Side-chain changes in a nanobody designed against a RelE/ParE family toxin

The target is a bacterial RelE/ParE family toxin from a type II toxin-antitoxin system.

Target sequence: MQRTARRKMIHIDSAKNLEDLKTPPGNRLHQLTDDRAGQHSISINMKYRICFHWNNGSVENVEIVDYH

Starting nanobody: EVQLVESGGGLVQAGGSLRLSCAASGFTSSILGEYWYRQAPGKEREWVAAIWFTGRTYYADSVKGRFTISRDNSKNTVYLQMNSLKPEDTAVYYCNVFTEPSDDDLRLYWGQGTQVTVSS

Structure prediction before any mutation:
Amino acid sequence: MQRTARRKMIHIDSAKNLEDLKTPPGNRLHQLTDDRAGQHSISINMKYRICFHWNNGSVENVEIVDYH
Amino acid sequence: EVQLVESGGGLVQAGGSLRLSCAASGFTSSILGEYWYRQAPGKEREWVAAIWFTGRTYYADSVKGRFTISRDNSKNTVYLQMNSLKPEDTAVYYCNVFTEPSDDDLRLYWGQGTQVTVSS
């Protein structure tokens, strides 16, 4: 049994490369478009995702966002 | 019952300072992240600052260098120290908390807001 959101936040906080966040594939790491262009998204579950900028080797401008 | 109560808002002259508080009660699990948002009349709510359970802090570009988010774990309270306030900072400020009480059980809580008014 895993605390999914806690684990993903630790991973994001410690990541050295954006590529590190592609694992596990359930993260569904991808870039966003339109009003969030320039941001990346990692899925937490069916309801929430983490949106952020990747800048100078680190995560910035972090939000917890629902899919609606 | 989980409650978030913001306080510390008020009327202040431009250039002044305020400290907002967000007191959390009724939580049975660790809080993973605490956020401040604000909403000015006729505008969409915007993110201001965040502090994660790891201790990491994040700020919107519009407030960097002026605002500081911090947490007192003994009081289960998060603060937003707002310095060099501008009329553009006038808004209702909301505290927001993200927690994961069990695997795949994610909860997002909002406070009622506290009004900050910065006069020129």
């Amino acid at each position: 049994m895993q605390r999914t959101a806690r684990r993903k936040m630790i991973h994001i906080d410690s990541a050295k490369n954006l590529e590190d966040l592609k694992t596990p594939p359930g993260n569904r790491l991808h870039q966003l478009t339109d009003d969030r262009a320039g941001q990346h998204s990692i899925s937490i579950n069916m309801k929430y995702r983490i949106c952020f900028h990747w800048n100078n080797g680190s995560v910035e401008n972090v939000e917890i966002v629902d899919y609606h | 019952e989980v409650q978030l109560v913001e306080s510390g808002g008020g009327l202040v002259q431009a250039g002044g300072s305020l400290r907002l508080s967000c007191a959390a009660s009724g939580f049975t699990s660790s809080i993973l992240g605490e956020y401040w948002y604000r909403q000015a009349p006729g505008k969409e709510r915007e993110w201001v600052a965040a502090i994660w359970f790891t201790g990491r802090t994040y700020y919107a570009d519009s407030v960097k260098g002026r605002f500081t988010i911090s947490r007192d774990n003994s009081k289960n309270t998060v603060y937003l120290q707002m310095n060099s306030l501008k009329p553009e900072d006038t808004a209702v400020y909301y505290c927001n908390v993200f927690t994961e009480p069990s695997d795949d059980d994610l909860r997002l809580y909002w406070g009622q807001g506290t009004q900050v008014t910065v006069s020129s």

The site on the target combines a helical face (A5, R6, M9, I10, D13), the N-terminus before it, and strand and loop residues including Y48 and V59 to I64. Both chains are numbered sequentially, without antibody conventions. All structures and outcomes here are computed, and none is measured.

(1) Y58R replaces a CDR2 tyrosine that packs against target V59 and V62. With this change, the predicted verdict for binding is improvement, and it is kept. The arginine retains the V62 contact, hydrogen-bonds to the V59 backbone and takes over the salt bridge to target D13 from binder R56. Linking helix and strand through one side chain may explain the gain.

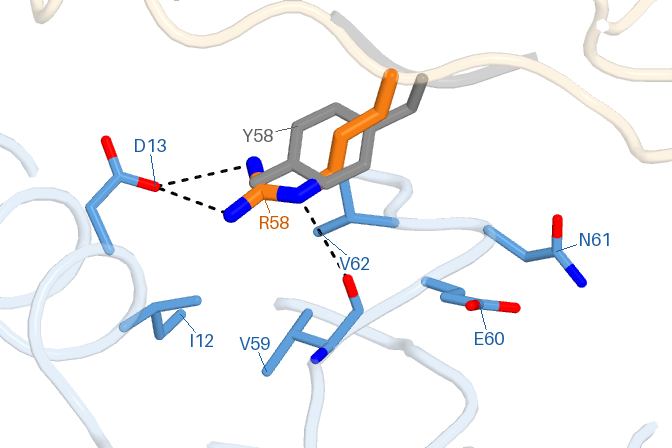
Y58R near target D13, V59 and V62, with the old side chain gray, the new one orange and target residues blue. Dashes in these pictures mark polar contacts in a single prediction; some don't hold up in repeat predictions, and the text doesn't count them.

(2) L32M/R107D changes a CDR1 leucine lying against target A5, R6 and M9, and a CDR3 arginine with no lasting contact. The predicted binding outlook is strongly negative. The nanobody cannot be placed reliably on the target, and neither change can be blamed individually.

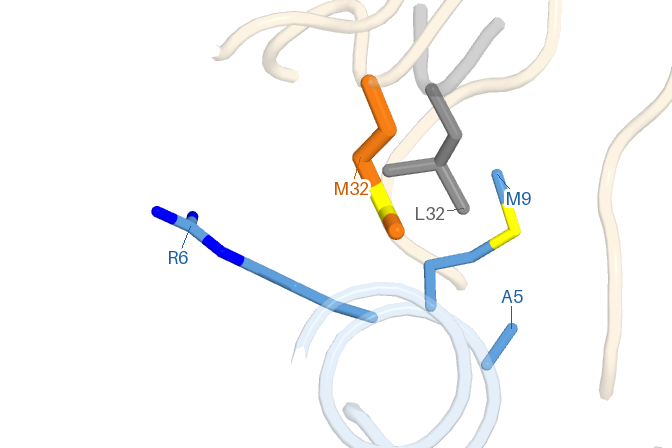
L32M beside target A5, R6 and M9.

(3) W52V shrinks a CDR2 tryptophan that touches target M9, I12, D13 and V62. In our calculations, it is predicted to weaken binding greatly. No dependable binding arrangement emerges, probably because valine cannot fill the space between helix and loop.

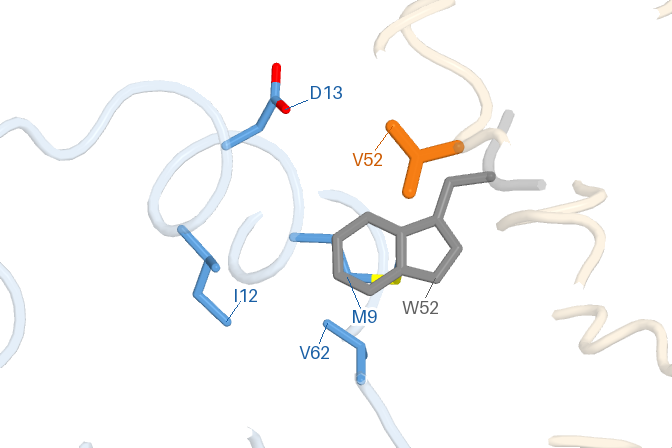
W52V with target M9, I12, D13 and V62.

(4) D103Q/R107D alters two CDR3 residues: D103 hydrogen-bonds to the side chain and backbone of target T4, while R107 has no stable partner. The modelled binder underperforms the best design so far. Neither new residue holds a contact. Losing the T4 bonds may matter, but the two effects are not separated.

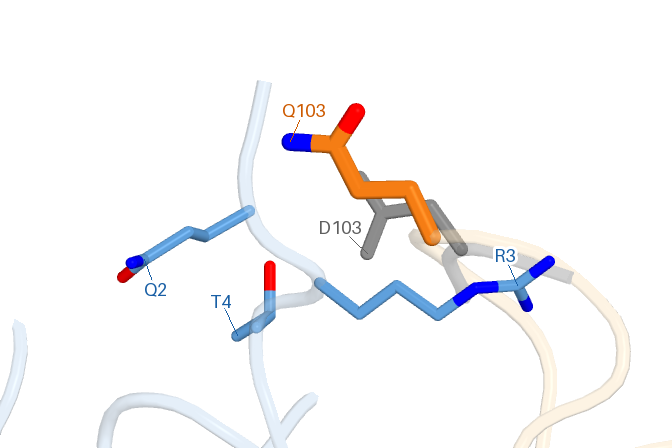
D103Q near target Q2, R3 and T4.

(5) R56Y replaces a CDR2 arginine resting against target D13. For this variant, predicted binding deteriorates sharply. The tyrosine touches D13 and reaches target V62 and the V59 backbone, but binder W52 and T54 stop packing on D13, and R58 loses its salt bridge. The ring seems to intrude on its neighbors.

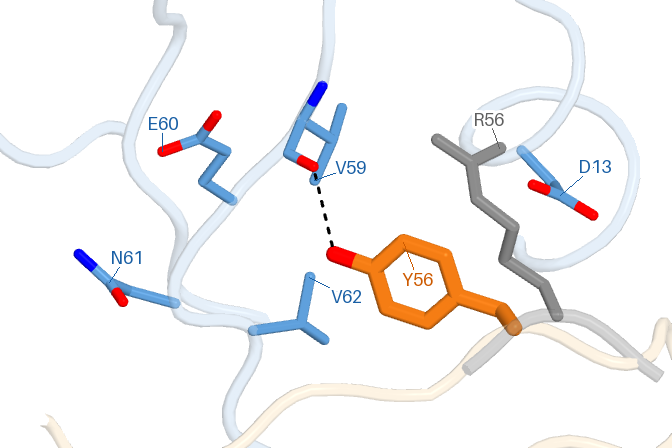
R56Y with target D13, V59 and V62.

(6) P101I removes a CDR3 proline whose backbone hydrogen-bonds to target R3. If it is introduced, binding is expected to improve, and it joins Y58R. The isoleucine makes no persistent contact. However, binder E100 gives up target R3 and T4 for a salt bridge with R6, and binder D103 bonds to the R3 backbone. Releasing the proline's constraint may let the loop settle more favorably.

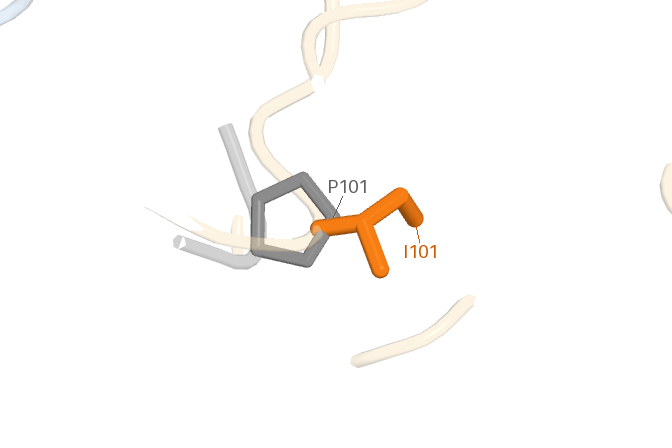
P101I, with no target residue near enough to be drawn.

(7) L32Y enlarges the leucine, which now touches target R6 and M9. The computed outlook for binding is negative. Tyrosine adds contact with target A5, but binder E100 loses its bridge to R6 and binder D103 its bond to R3. The position appears to need a close fit that the ring disturbs.

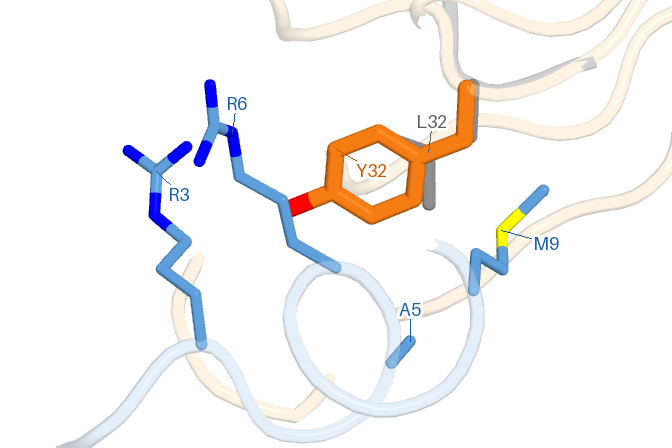
L32Y among target R3, A5, R6 and M9.

(8) T54Y replaces a CDR2 threonine that packs against and hydrogen-bonds to target D13. Our calculations predict much weaker binding. Tyrosine keeps both interactions and reaches target I10, yet binder W52 loses D13, binder Y35 loses target V62, and binder K64 loses a salt bridge to target E60. The added bulk may shift the whole nanobody.

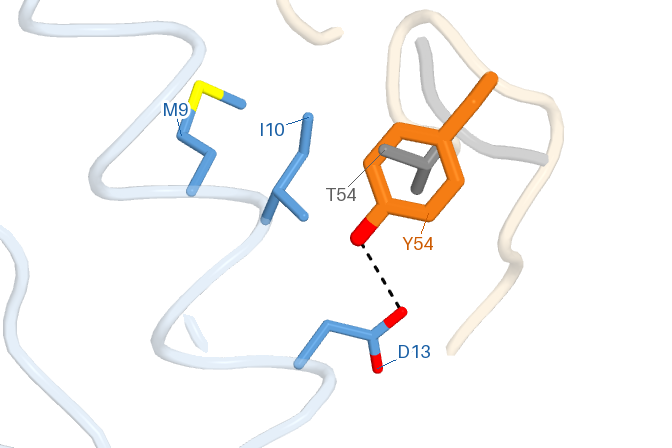
T54Y beside target M9, I10 and D13.

(9) R107D, now alone, reverses the charge of a residue that only grazes target Y48. The binder is predicted to fall short of the best design so far. Aspartate gains a salt bridge to target K47 and a hydrogen bond to Y48, while binder Y35 loses target V62. These contacts do not clearly explain the decline.

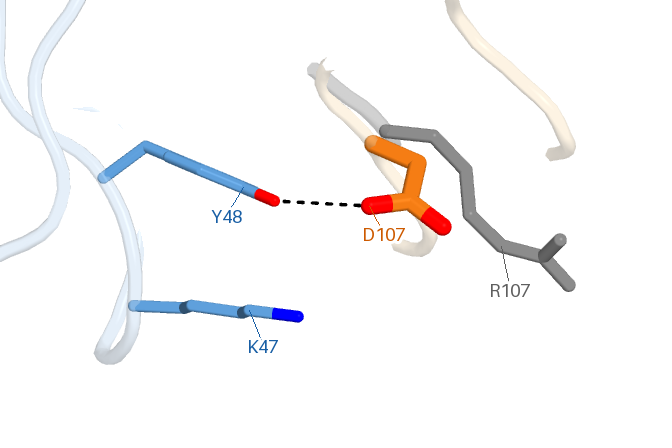
R107D with target K47 and Y48.

(10) L106W enlarges a CDR3 leucine that packs on target A5 and Y48. For this variant, modelled binding worsens greatly. Tryptophan keeps both contacts, adds target N45 and bonds to Y48 through its backbone. Binder L108 loses its own backbone bond to Y48, and Y35 loses target V62, suggesting that the ring fits only by displacing neighbors.

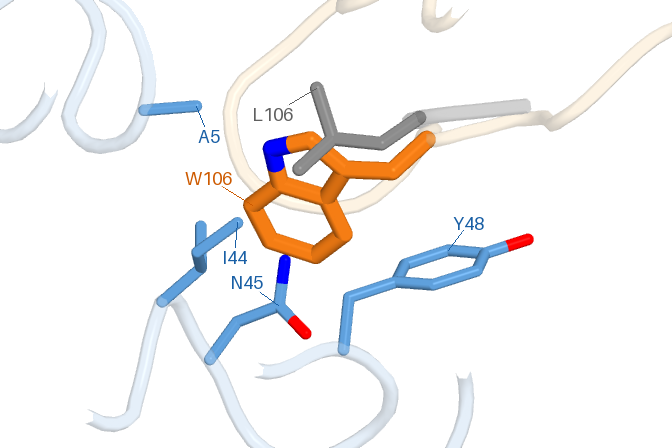
L106W among target A5, I44, N45 and Y48.

(11) E100P replaces the CDR3 glutamate paired with target R6. With this change, the predicted verdict is severe impairment. Proline touches only target Q2, binder D103 loses Q2 and R3, and binder F98 loses target M9. Both the missing charge and a stiffer backbone probably contribute.

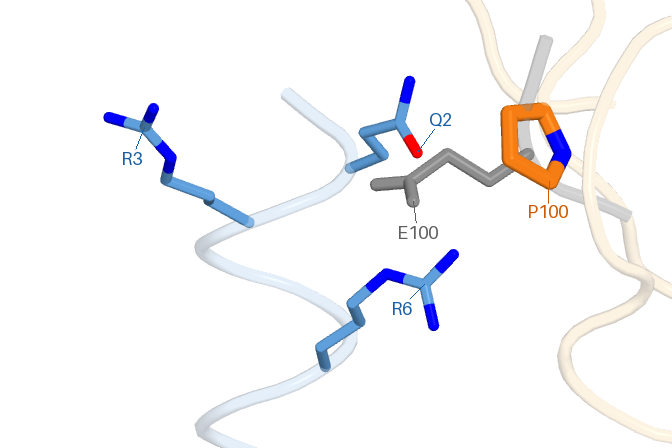
E100P near target Q2, R3 and R6.

(12) S29F/D103Q changes a CDR1 serine with no regular contact and the aspartate that now touches target Q2 and bonds to the R3 and T4 backbone. The predicted binding outlook is positive, and both changes are carried forward. Q103 packs against and hydrogen-bonds to Q2, binder D104 bonds to the T4 backbone, and binder W52 reaches target I50. F29 has no lasting contact. CDR3 may fit the N-terminus better, but neither change can take sole credit.

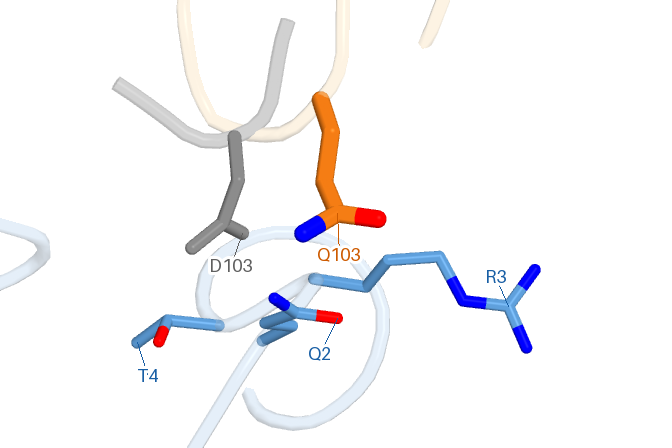
D103Q beside target Q2, R3 and T4.

(13) F53W enlarges a CDR2 phenylalanine lying on target R6, M9 and I10. In our calculations, it is predicted to weaken binding. Tryptophan touches the same residues, while binder W52 loses target I50. The larger ring seemingly adds nothing and nudges its neighbor.

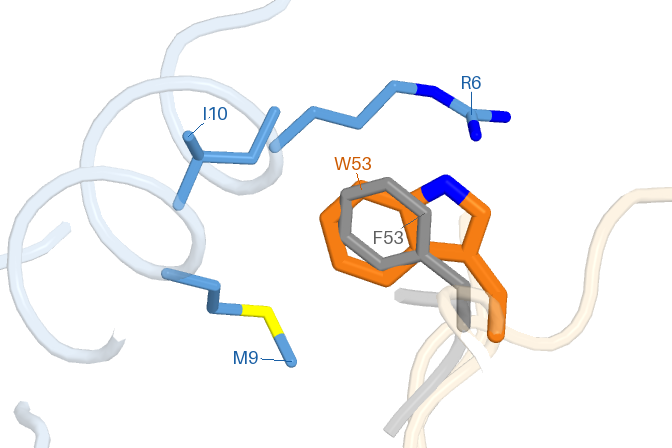
F53W against target R6, M9 and I10.

(14) R58Y/Q103D restores two starting residues, replacing the arginine that links target D13, V59 and V62 and the glutamine bonded to target Q2. The modelled binder performs far below the best design so far. Y58 hydrogen-bonds to D13 but lacks the V59 backbone bond, and binder R56 resumes the salt bridge. D103 bonds to the target R3 backbone, while binder D104 loses T4. The result agrees with variant 1, although either reversal may contribute.

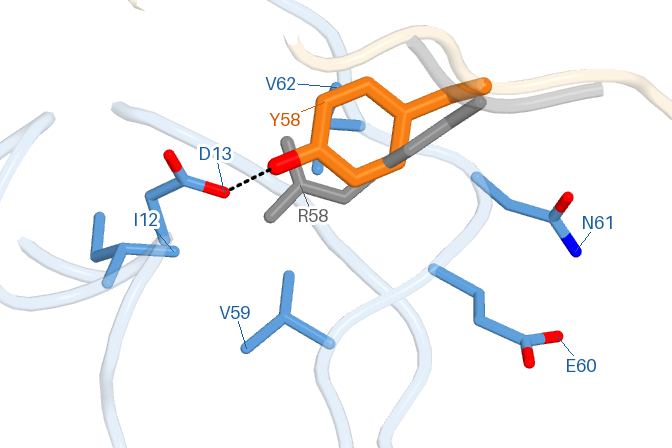
R58Y near target D13, V59 and V62.

(15) L32E puts a charge in place of the leucine on target R6 and M9. For this variant, binding is expected to deteriorate markedly. Glutamate keeps both contacts and pairs with R6, but binder E100 loses that bridge, W52 loses target I50 and F98 loses target Y48. One salt bridge merely replaces another, probably at the cost of burying a carboxylate beside M9.

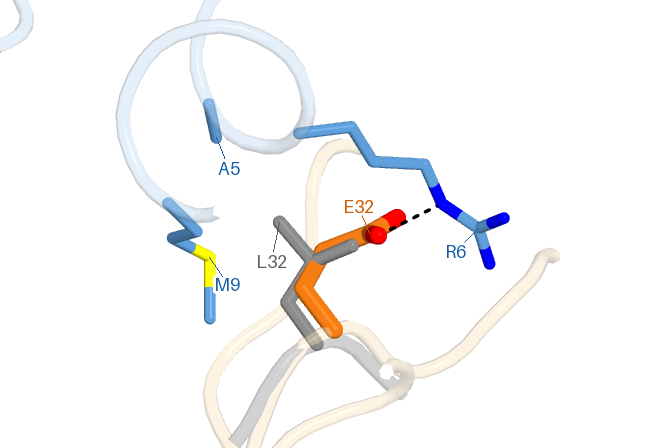
L32E with target A5, R6 and M9.

(16) F98R replaces a CDR3 phenylalanine nestled among target M9, I44, Y48 and I64. If it is introduced, binding is predicted to suffer greatly. Arginine keeps only I64 of these, bonding to its backbone, and forms a salt bridge with target D66. Binder Y35 and Y37 also lose packing. The new polar contacts apparently cannot compensate for vacating a hydrophobic patch.

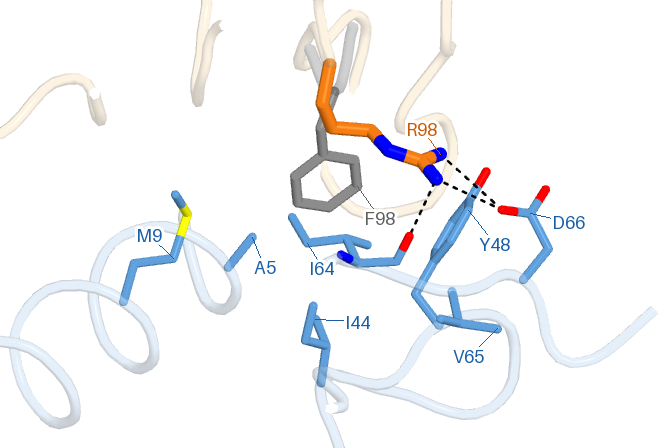
F98R among target M9, I44, Y48, I64 and D66.

(17) L32G removes the side chain that covers target R6 and M9. The computed binding outlook is strongly negative. Glycine scarcely reaches M9, and although binder I31 now touches R6, binder S30 loses its hydrogen bond to R6, F98 loses M9 and W52 loses target I50. The gap probably loosens the surrounding packing.

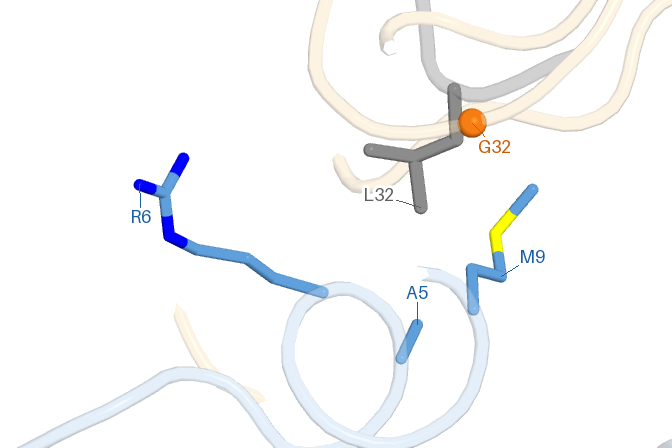
L32G beside target A5, R6 and M9.

The best design overall is variant 12, carrying S29F/Y58R/P101I/D103Q. It is predicted to bind far better than the starting nanobody, and its interface is modelled with confidence.

Final sequence: EVQLVESGGGLVQAGGSLRLSCAASGFTFSILGEYWYRQAPGKEREWVAAIWFTGRTRYADSVKGRFTISRDNSKNTVYLQMNSLKPEDTAVYYCNVFTEISQDDLRLYWGQGTQVTVSS

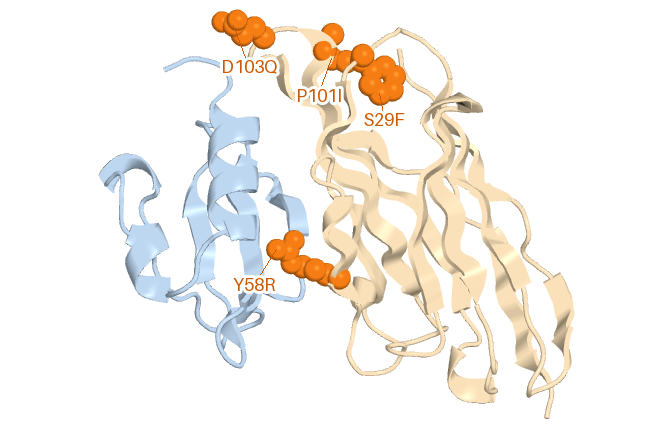
The final complex, with the target pale blue, the binder pale orange and side chains that differ from the start as orange spheres.

For this target, the predictions favor a closely fitted hydrophobic core. Binder L32, W52, F53 and F98 surround target M9, with leucine preferred at 32, a large ring at 52, and phenylalanine at 53 and 98. Binder L106 and L108 cover target Y48, while Y35, Y37 and W47 meet target V62 to I64.

Around this core, they favor arginine at binder position 58 for target D13, supported by T54 and R56, and glutamate at 100 for target R6. Isoleucine is preferred over proline at 101. Glutamine at 103, facing target Q2, has support only in combination with F29.

The predictions disfavor larger rings at binder positions 32, 53, 54, 56 and 106, shrinking 32 or 52, charge at 32 or 98, proline at 100 and aspartate at 107. A new contact or salt bridge is seldom predicted to help when existing interactions are lost with it.